A minibinder against ribosomal protein L7/L12

The starting design was a helical minibinder of 79 residues that had no reliably predicted position on its target, ribosomal protein L7/L12 from Vibrionaceae. All structures and binding effects described here were computed, not measured.

Target sequence: MQKSQLIAEQKFNVLLTAADGKKVDIIQAVKDATGLSLIESKSVVENLPAVLREKLPKAEAETLEKALEAAGAAVEIKPVQ

Starting design: SNEEIIEEAERIIKELKYLKKKGYDEEDIIELGRKKVEEMARKFGGDEEMWEYIKQLANIADSVDDIVQVFEHLIRKLQ

The two are predicted to dock like this:
């Protein structure tokens, strides 16, 4: 097997770092991303920074980042060790 | 109809923004927006799950901008 095929796929955490945009839209995006209730999602948005999802494939992390940024959130994607 | 709901939501957005611009009390404007959601749910009916969700969004609003976003969300959902 090639050396690259023995290396585990890199996973990423998605962090919400700021929510200065459209607050209701950001809360809805957090709810969709996490499965939390609406009230729980509001609490997350009000207590930033917060880890929203962990150990995602790169493509999923980027899709979530784009959805959150479209709602007006600031997002960071960090590789998991 | 969805068109009638959208037209009413657009009218309400304009009213809420106007009241904010004129310096009306913010909590009074938010409460007006919440009442408008309740009135629309009764007037138009239909998808009960949608209206319950829209009411929940209105209840978490903390600013005029928030309550305006609730009506913008409703419009997007129906387009």
């Amino acid at each position: 097997m090639q050396k690259s095929q023995l290396i585990a796929e890199q996973k990423f955490n998605v962090l919400l770092t700021a929510a200065d945009g459209k607050k209701v839209d950001i809360i809805q995006a957090v709810k969709d991303a996490t499965g939390l209730s609406l009230i729980e999602s509001k609490s997350v948005v009000e207590n930033l920074p917060a880890v929203l999802r962990e150990k995602l494939p790169k493509a999923e992390a980027e899709t979530l980042e784009k959805a959150l940024e479209a709602a007006g959130a600031a997002v960071e994607i960090k590789p998991v060790q | 109809s969805n068109e009638e709901i959208i037209e009413e939501a657009e009218r309400i957005i304009k009213e809420l923004k106007y009241l904010k611009k004129k310096g009306y009390d913010e909590e009074d404007i938010i409460e007006l927006g919440r009442k408008k959601v309740e009135e629309m749910a009764r007037k138009f009916g239909g998808d009960e799950e949608m209206w319950e969700y829209i009411k929940q969004l209105a209840n978490i609003a903390d600013s005029v901008d928030d309550i305006v976003q609730v009506f913008e969300h409703l419009i997007r959902k129906l387009q």

Each variant was built from, and compared with, the best design so far, called the parent.

The first variant changed D to L at position 66, in binder helix 4, and the predicted effect was strongly positive. The binder now took a defined position, with L66 against target K23. Leucine probably suited the hydrocarbon stem of that lysine and the nonpolar surface nearby, where burying a carboxylate would be costly. This variant became the parent.

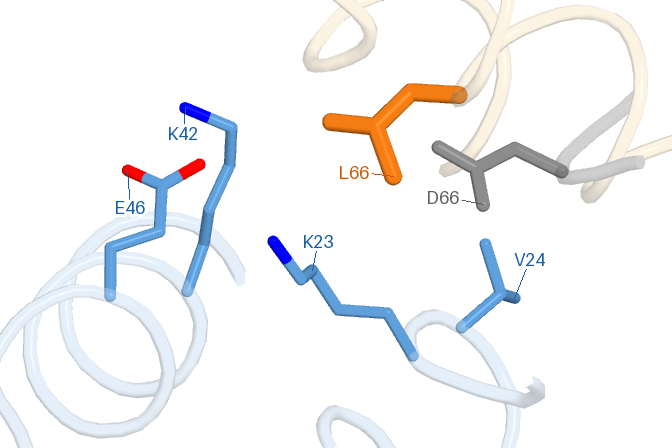
D to L at position 66 near target K23, V24, K42 and E46, with the old side chain gray, the new one orange and target residues blue. Each close-up shows one of several predicted models, with close polar atoms joined by dashes; the text goes by what most predictions agree on, which may be fewer bonds.

Y to A at position 53, with Q to W at position 69, had a strongly negative predicted effect. In the parent, Y53 on helix 3 touched and hydrogen-bonded to target Q28, while Q69 on helix 4 bonded to the target backbone at G21, K23 and V24. The variant could not be placed reliably, and either substitution might have been responsible.

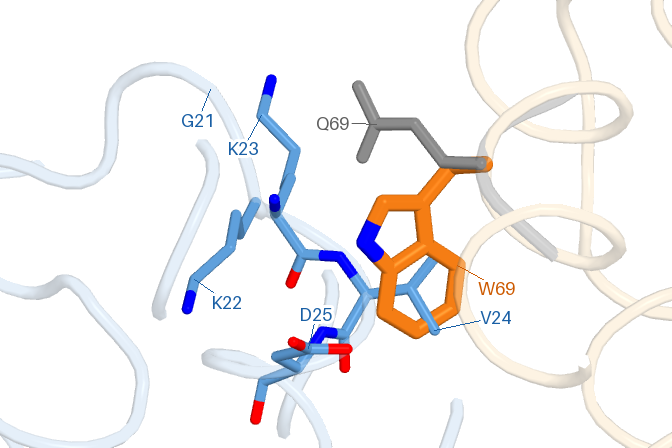
Q to W at position 69, overlaid on the parent's pose, with target G21 to D25.

For I to H at position 60, the predicted effect was also strongly negative. From helix 3, isoleucine had nestled against target L38, I39 and K42; with histidine, no clear arrangement emerged. A polar ring was probably a poor match for this largely aliphatic patch.

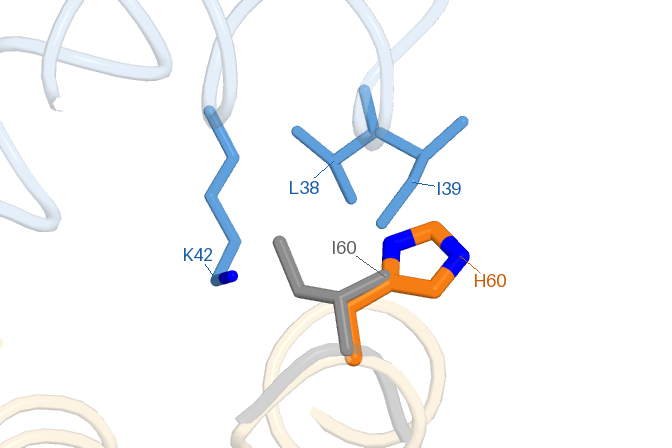
I to H at position 60, overlaid on the parent's pose, with target L38, I39 and K42.

Pairing L to G at position 57 with Q to M at position 69 gave a large negative predicted effect, and left the binder's placement uncertain. L57, on helix 3, had covered target V24 and L38. Glycine offers no such surface and tends to loosen helices, while methionine cannot reproduce glutamine's hydrogen bonds, so both may have contributed.

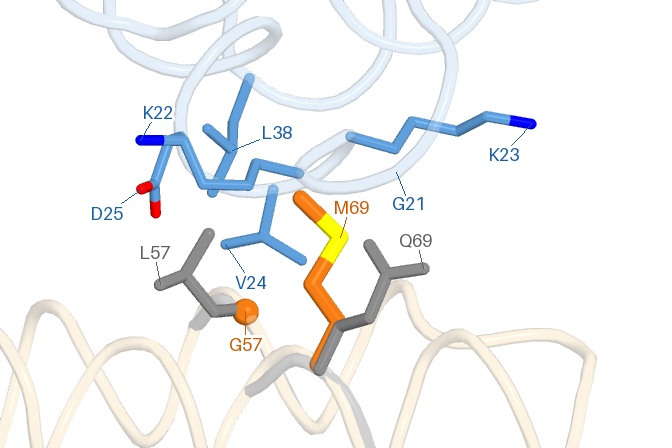
L to G at position 57 and Q to M at position 69, overlaid on the parent's pose, with target G21 to D25 and L38.

The next variant carried Y to L at position 53 and H to F at position 73. Its predicted effect was positive, and both substitutions were kept. L53 still touched target Q28, without the hydrogen bond. On helix 4, F73 lay against target V24 and D25, giving up histidine's bond to D25, and binder Q56 gained contact with target L38. Nonpolar packing apparently outweighed the lost bonds, though neither substitution could be credited separately.

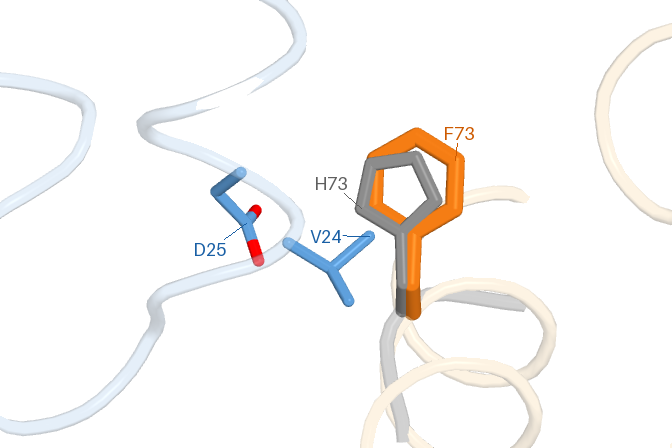
H to F at position 73, with target V24 and D25.

Changing L to Y at position 57 had a negative predicted effect. Tyrosine kept the contacts with target V24 and L38, reached I27, and hydrogen-bonded to the side chain and backbone of Q28. However, binder Q69 lost its packing and backbone bond at target V24, which may have outweighed those gains.

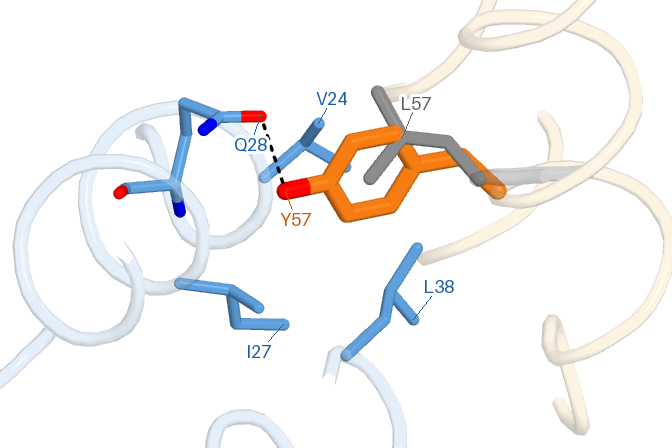
L to Y at position 57, with target V24, I27, Q28 and L38.

When L to Y at position 57 came with L to F at position 66, the predicted effect was positive, and the pair entered the parent. Where L66 had met only target K23, F66 also covered V24, I27 and K42. Y57 again bonded to target Q28, which F73 now touched, although Q56 left target L38 and Q69 lost its bond to V24. Since tyrosine alone had been unfavorable, phenylalanine made the difference, perhaps by filling out the nonpolar surface beside it.

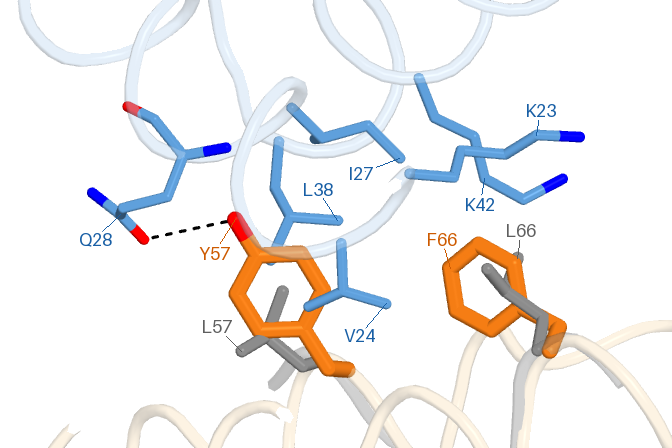
L to Y at position 57 and L to F at position 66, with target K23, V24, I27, Q28, L38 and K42.

S to T at position 63 and Q to N at position 69 together had an essentially neutral predicted effect, so the parent stood. Loop position 63 made no lasting target contact in either form. N69 preserved the bond to the backbone of target K23 and touched V24, while F66 lost contact with K23.

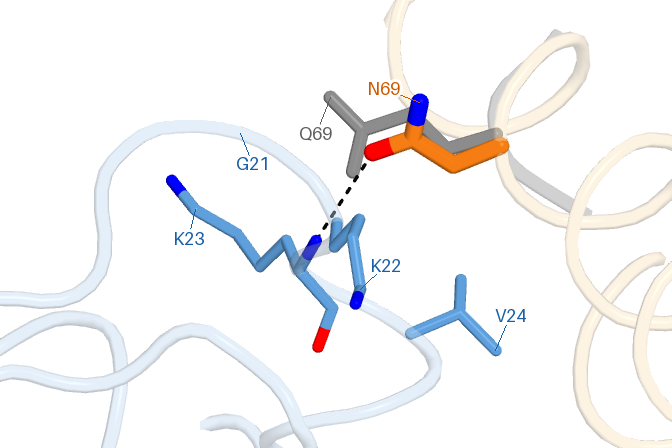
Q to N at position 69, with target G21 to V24.

A strongly negative predicted effect followed F to I at position 66 with V to A at position 70, and the complex lost its defined geometry. F66 had spanned a broad patch, whereas V70, also on helix 4, only grazed target V24. Removal of the ring was the likelier cause, though it was not tested alone.

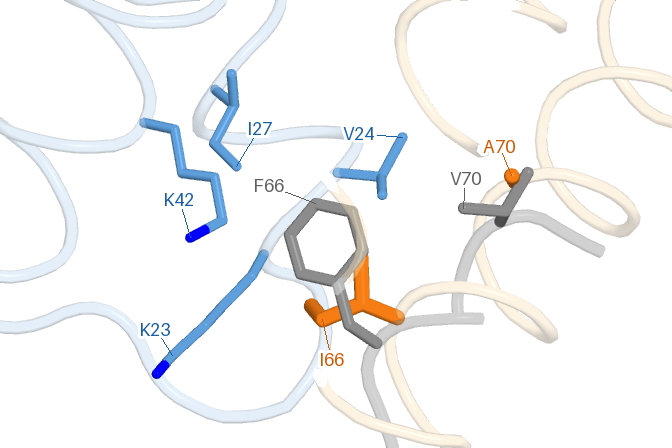
F to I at position 66 and V to A at position 70, with target K23, V24, I27 and K42.

With D to W at position 62 and Q to T at position 69, the predicted effect was strongly negative. The binder's loop residue D62 had formed a salt bridge with target K42, despite lying near the like-charged E46. Tryptophan cannot form that bridge, and threonine may have been too short to reach the target K23 backbone. Either could explain why no dependable placement was found.

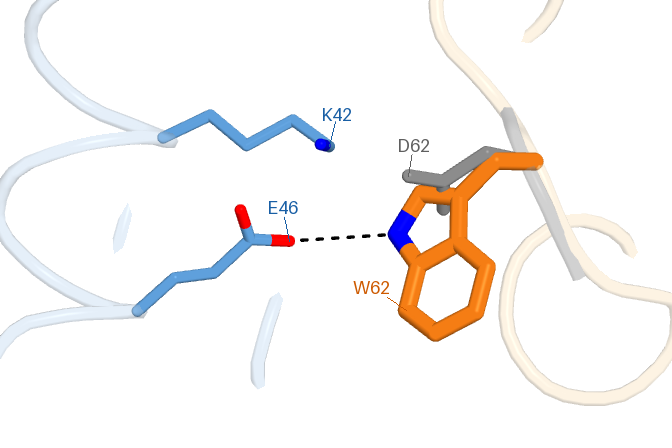
D to W at position 62, with target K42 and E46.

On its own, Q to N at position 69 was about neutral in predicted effect and was not retained. The shorter amide again bonded to the target K23 backbone and touched V24, suggesting that either amide served about equally well.

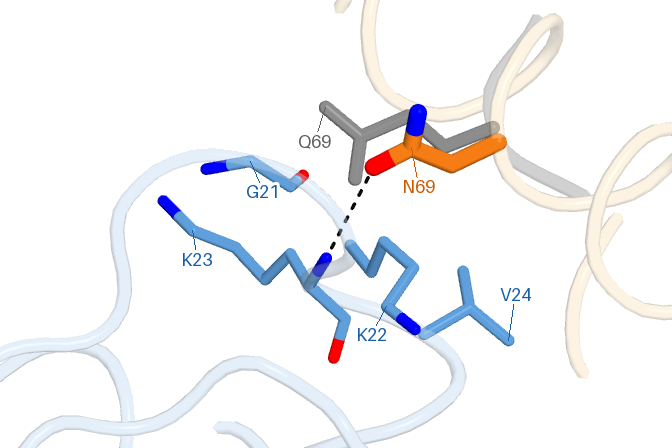
Q to N at position 69, with target G21, K22, K23 and V24.

Substituting Q to F at position 69 produced a positive predicted effect and a new parent. The bond to the target K23 backbone disappeared, but the ring lay along G21, K22, K23 and V24, where a target loop enters a helix. Broad coverage there seemed worth more than the hydrogen bond.

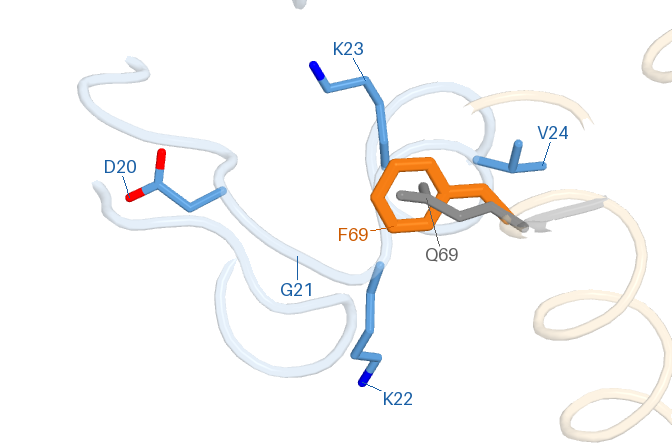
Q to F at position 69, with target D20 to V24.

The predicted effect of F to W at position 69 with F to V at position 73 was strongly negative, and the binder no longer settled in a clear position. F73 had stretched across target V24, D25 and Q28. Valine may have been too small to replace it, or tryptophan too bulky beside the target loop.

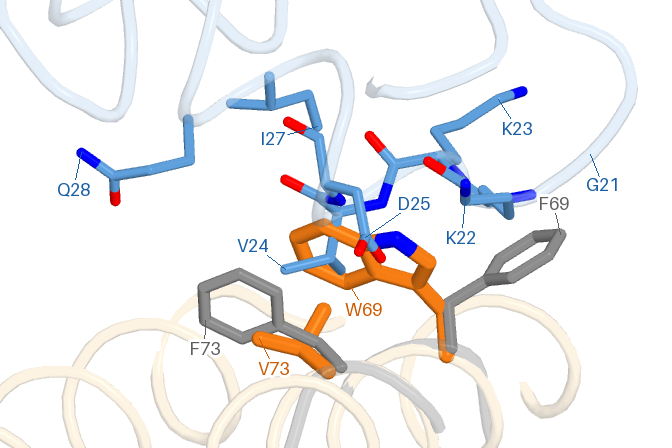
F to W at position 69 and F to V at position 73, overlaid on the parent's pose, with target G21 to D25, I27 and Q28.

Combining D to A at position 62 with F to Y at position 66 had a large negative predicted effect, leaving no trustworthy model of the complex. Alanine removed the charge that paired with target K42, while tyrosine added a hydroxyl to a ring that had rested on V24, I27 and K42. Either a lost salt bridge or a buried polar group could have been the cause.

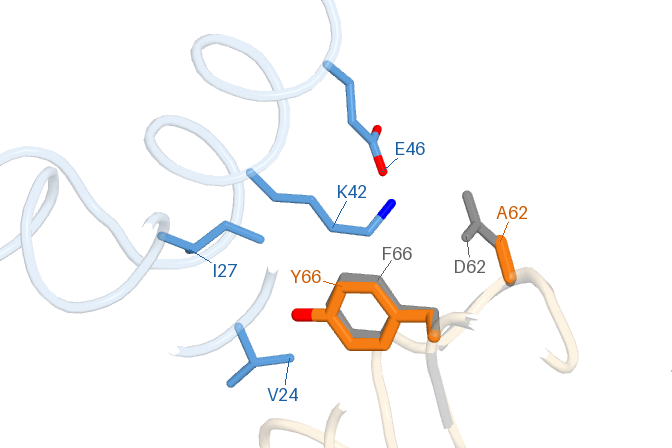
D to A at position 62 and F to Y at position 66, overlaid on the parent's pose, with target V24, I27, K42 and E46.

For V to Y at position 70, the predicted effect was strongly negative. Valine had only brushed target V24, yet with tyrosine the binder's placement became uncertain. Surrounded by binder F66, F69 and F73, this position probably had no room for another ring.

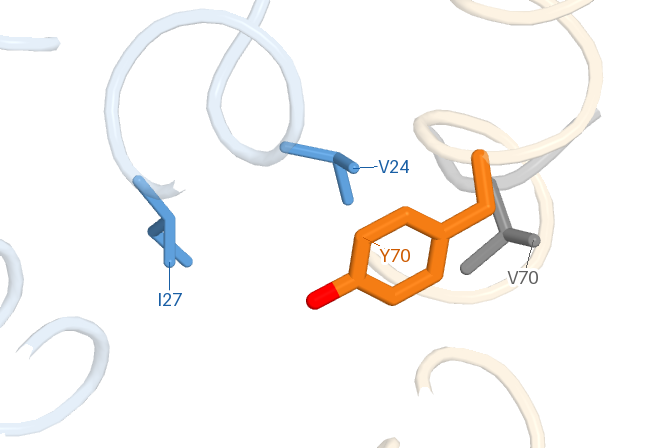
V to Y at position 70, overlaid on the parent's pose, with target V24 and I27.

I to M at position 60, together with F to M at position 73, gave a strongly negative predicted effect and no well-defined complex. Flexible chains replaced both the branched residue against target L38, I39 and K42 and the ring against V24, D25 and Q28. This variant alone could not apportion the loss.

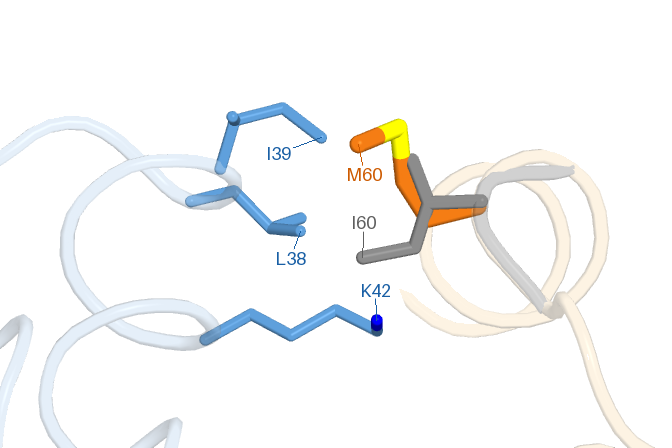
I to M at position 60, overlaid on the parent's pose, with target L38, I39 and K42.

The single substitution F to L at position 73 was strongly negative in predicted effect, and the binder could not be positioned with confidence. Leucine is also nonpolar, so the fit over target V24, D25 and Q28 probably depended on phenylalanine's size and flat face.

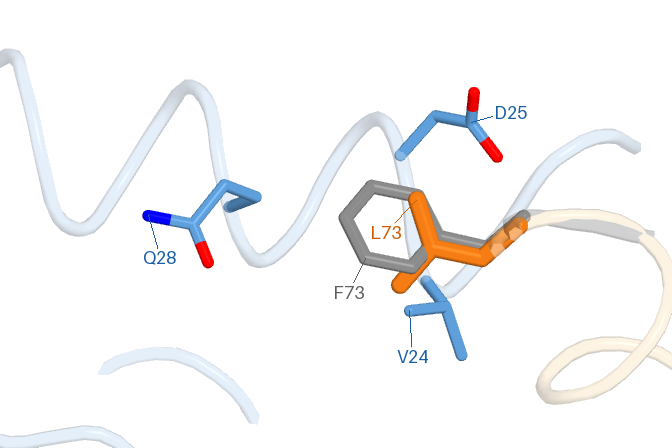
F to L at position 73, overlaid on the parent's pose, with target V24, D25 and Q28.

F to M at position 73, taken alone, likewise had a large negative predicted effect. The complex stayed defined, but methionine touched only target V24, leaving D25 and Q28. Binder R76 also moved off target K22, losing packing along with a close approach of like charges. Again, a nonpolar chain seemed unable to stand in for the ring.

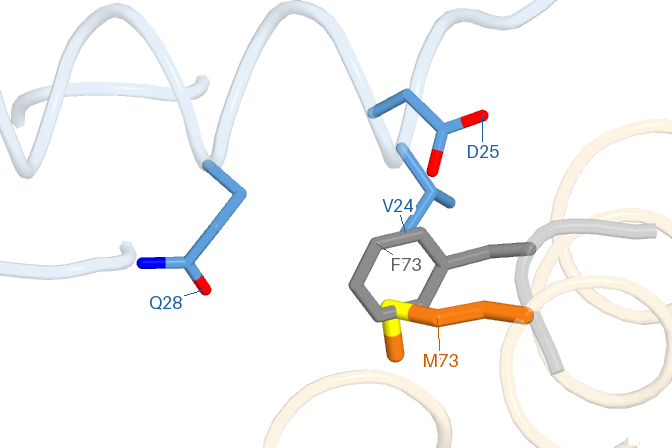
F to M at position 73, with target V24, D25 and Q28.

With only I to M at position 60, the predicted effect was negative, though less so than for methionine at position 73. M60 met the same target residues, L38, I39 and K42, and binder L53 gained contact with L38. The contacts did not explain the decline; methionine's greater flexibility may have played a part.

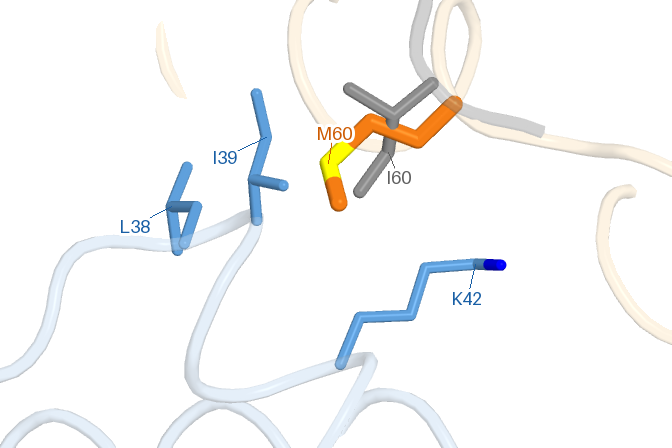
I to M at position 60, with target L38, I39 and K42.

The best design overall carried Y to L at position 53, L to Y at position 57, D to F at position 66, Q to F at position 69 and H to F at position 73. Relative to the start, the predicted effect was strongly positive, and the interface was modelled with confidence.

Final design: SNEEIIEEAERIIKELKYLKKKGYDEEDIIELGRKKVEEMARKFGGDEEMWELIKQYANIADSVDFIVFVFEFLIRKLQ

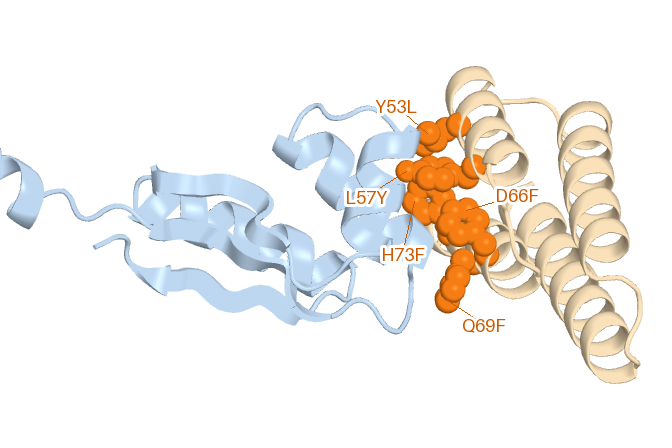
The whole final complex, with the target pale blue, the binder pale orange and side chains that differ from the start as orange spheres.

Against this target, the predictions favored a cluster of aromatic rings around target V24. Binder F66 extended toward I27 and K42, F69 lay along the loop at G21 and K22, and F73 covered D25 and Q28. Y57 added hydrogen bonds to target Q28, but was favored only in company with F66. Beside this cluster, branched, nonpolar I60 suited target L38 and I39. At the edges, binder D62 and R76 formed salt bridges with target K42 and D25 respectively, although neither was varied alone.

The predictions disfavored histidine or methionine at position 60, aspartate at position 66, tyrosine at position 70, and leucine or methionine in place of the ring at position 73. Removal of D62, isoleucine or tyrosine at position 66, and tryptophan at position 69 also fared poorly, but appeared only in paired substitutions, so the case for avoiding them was less certain.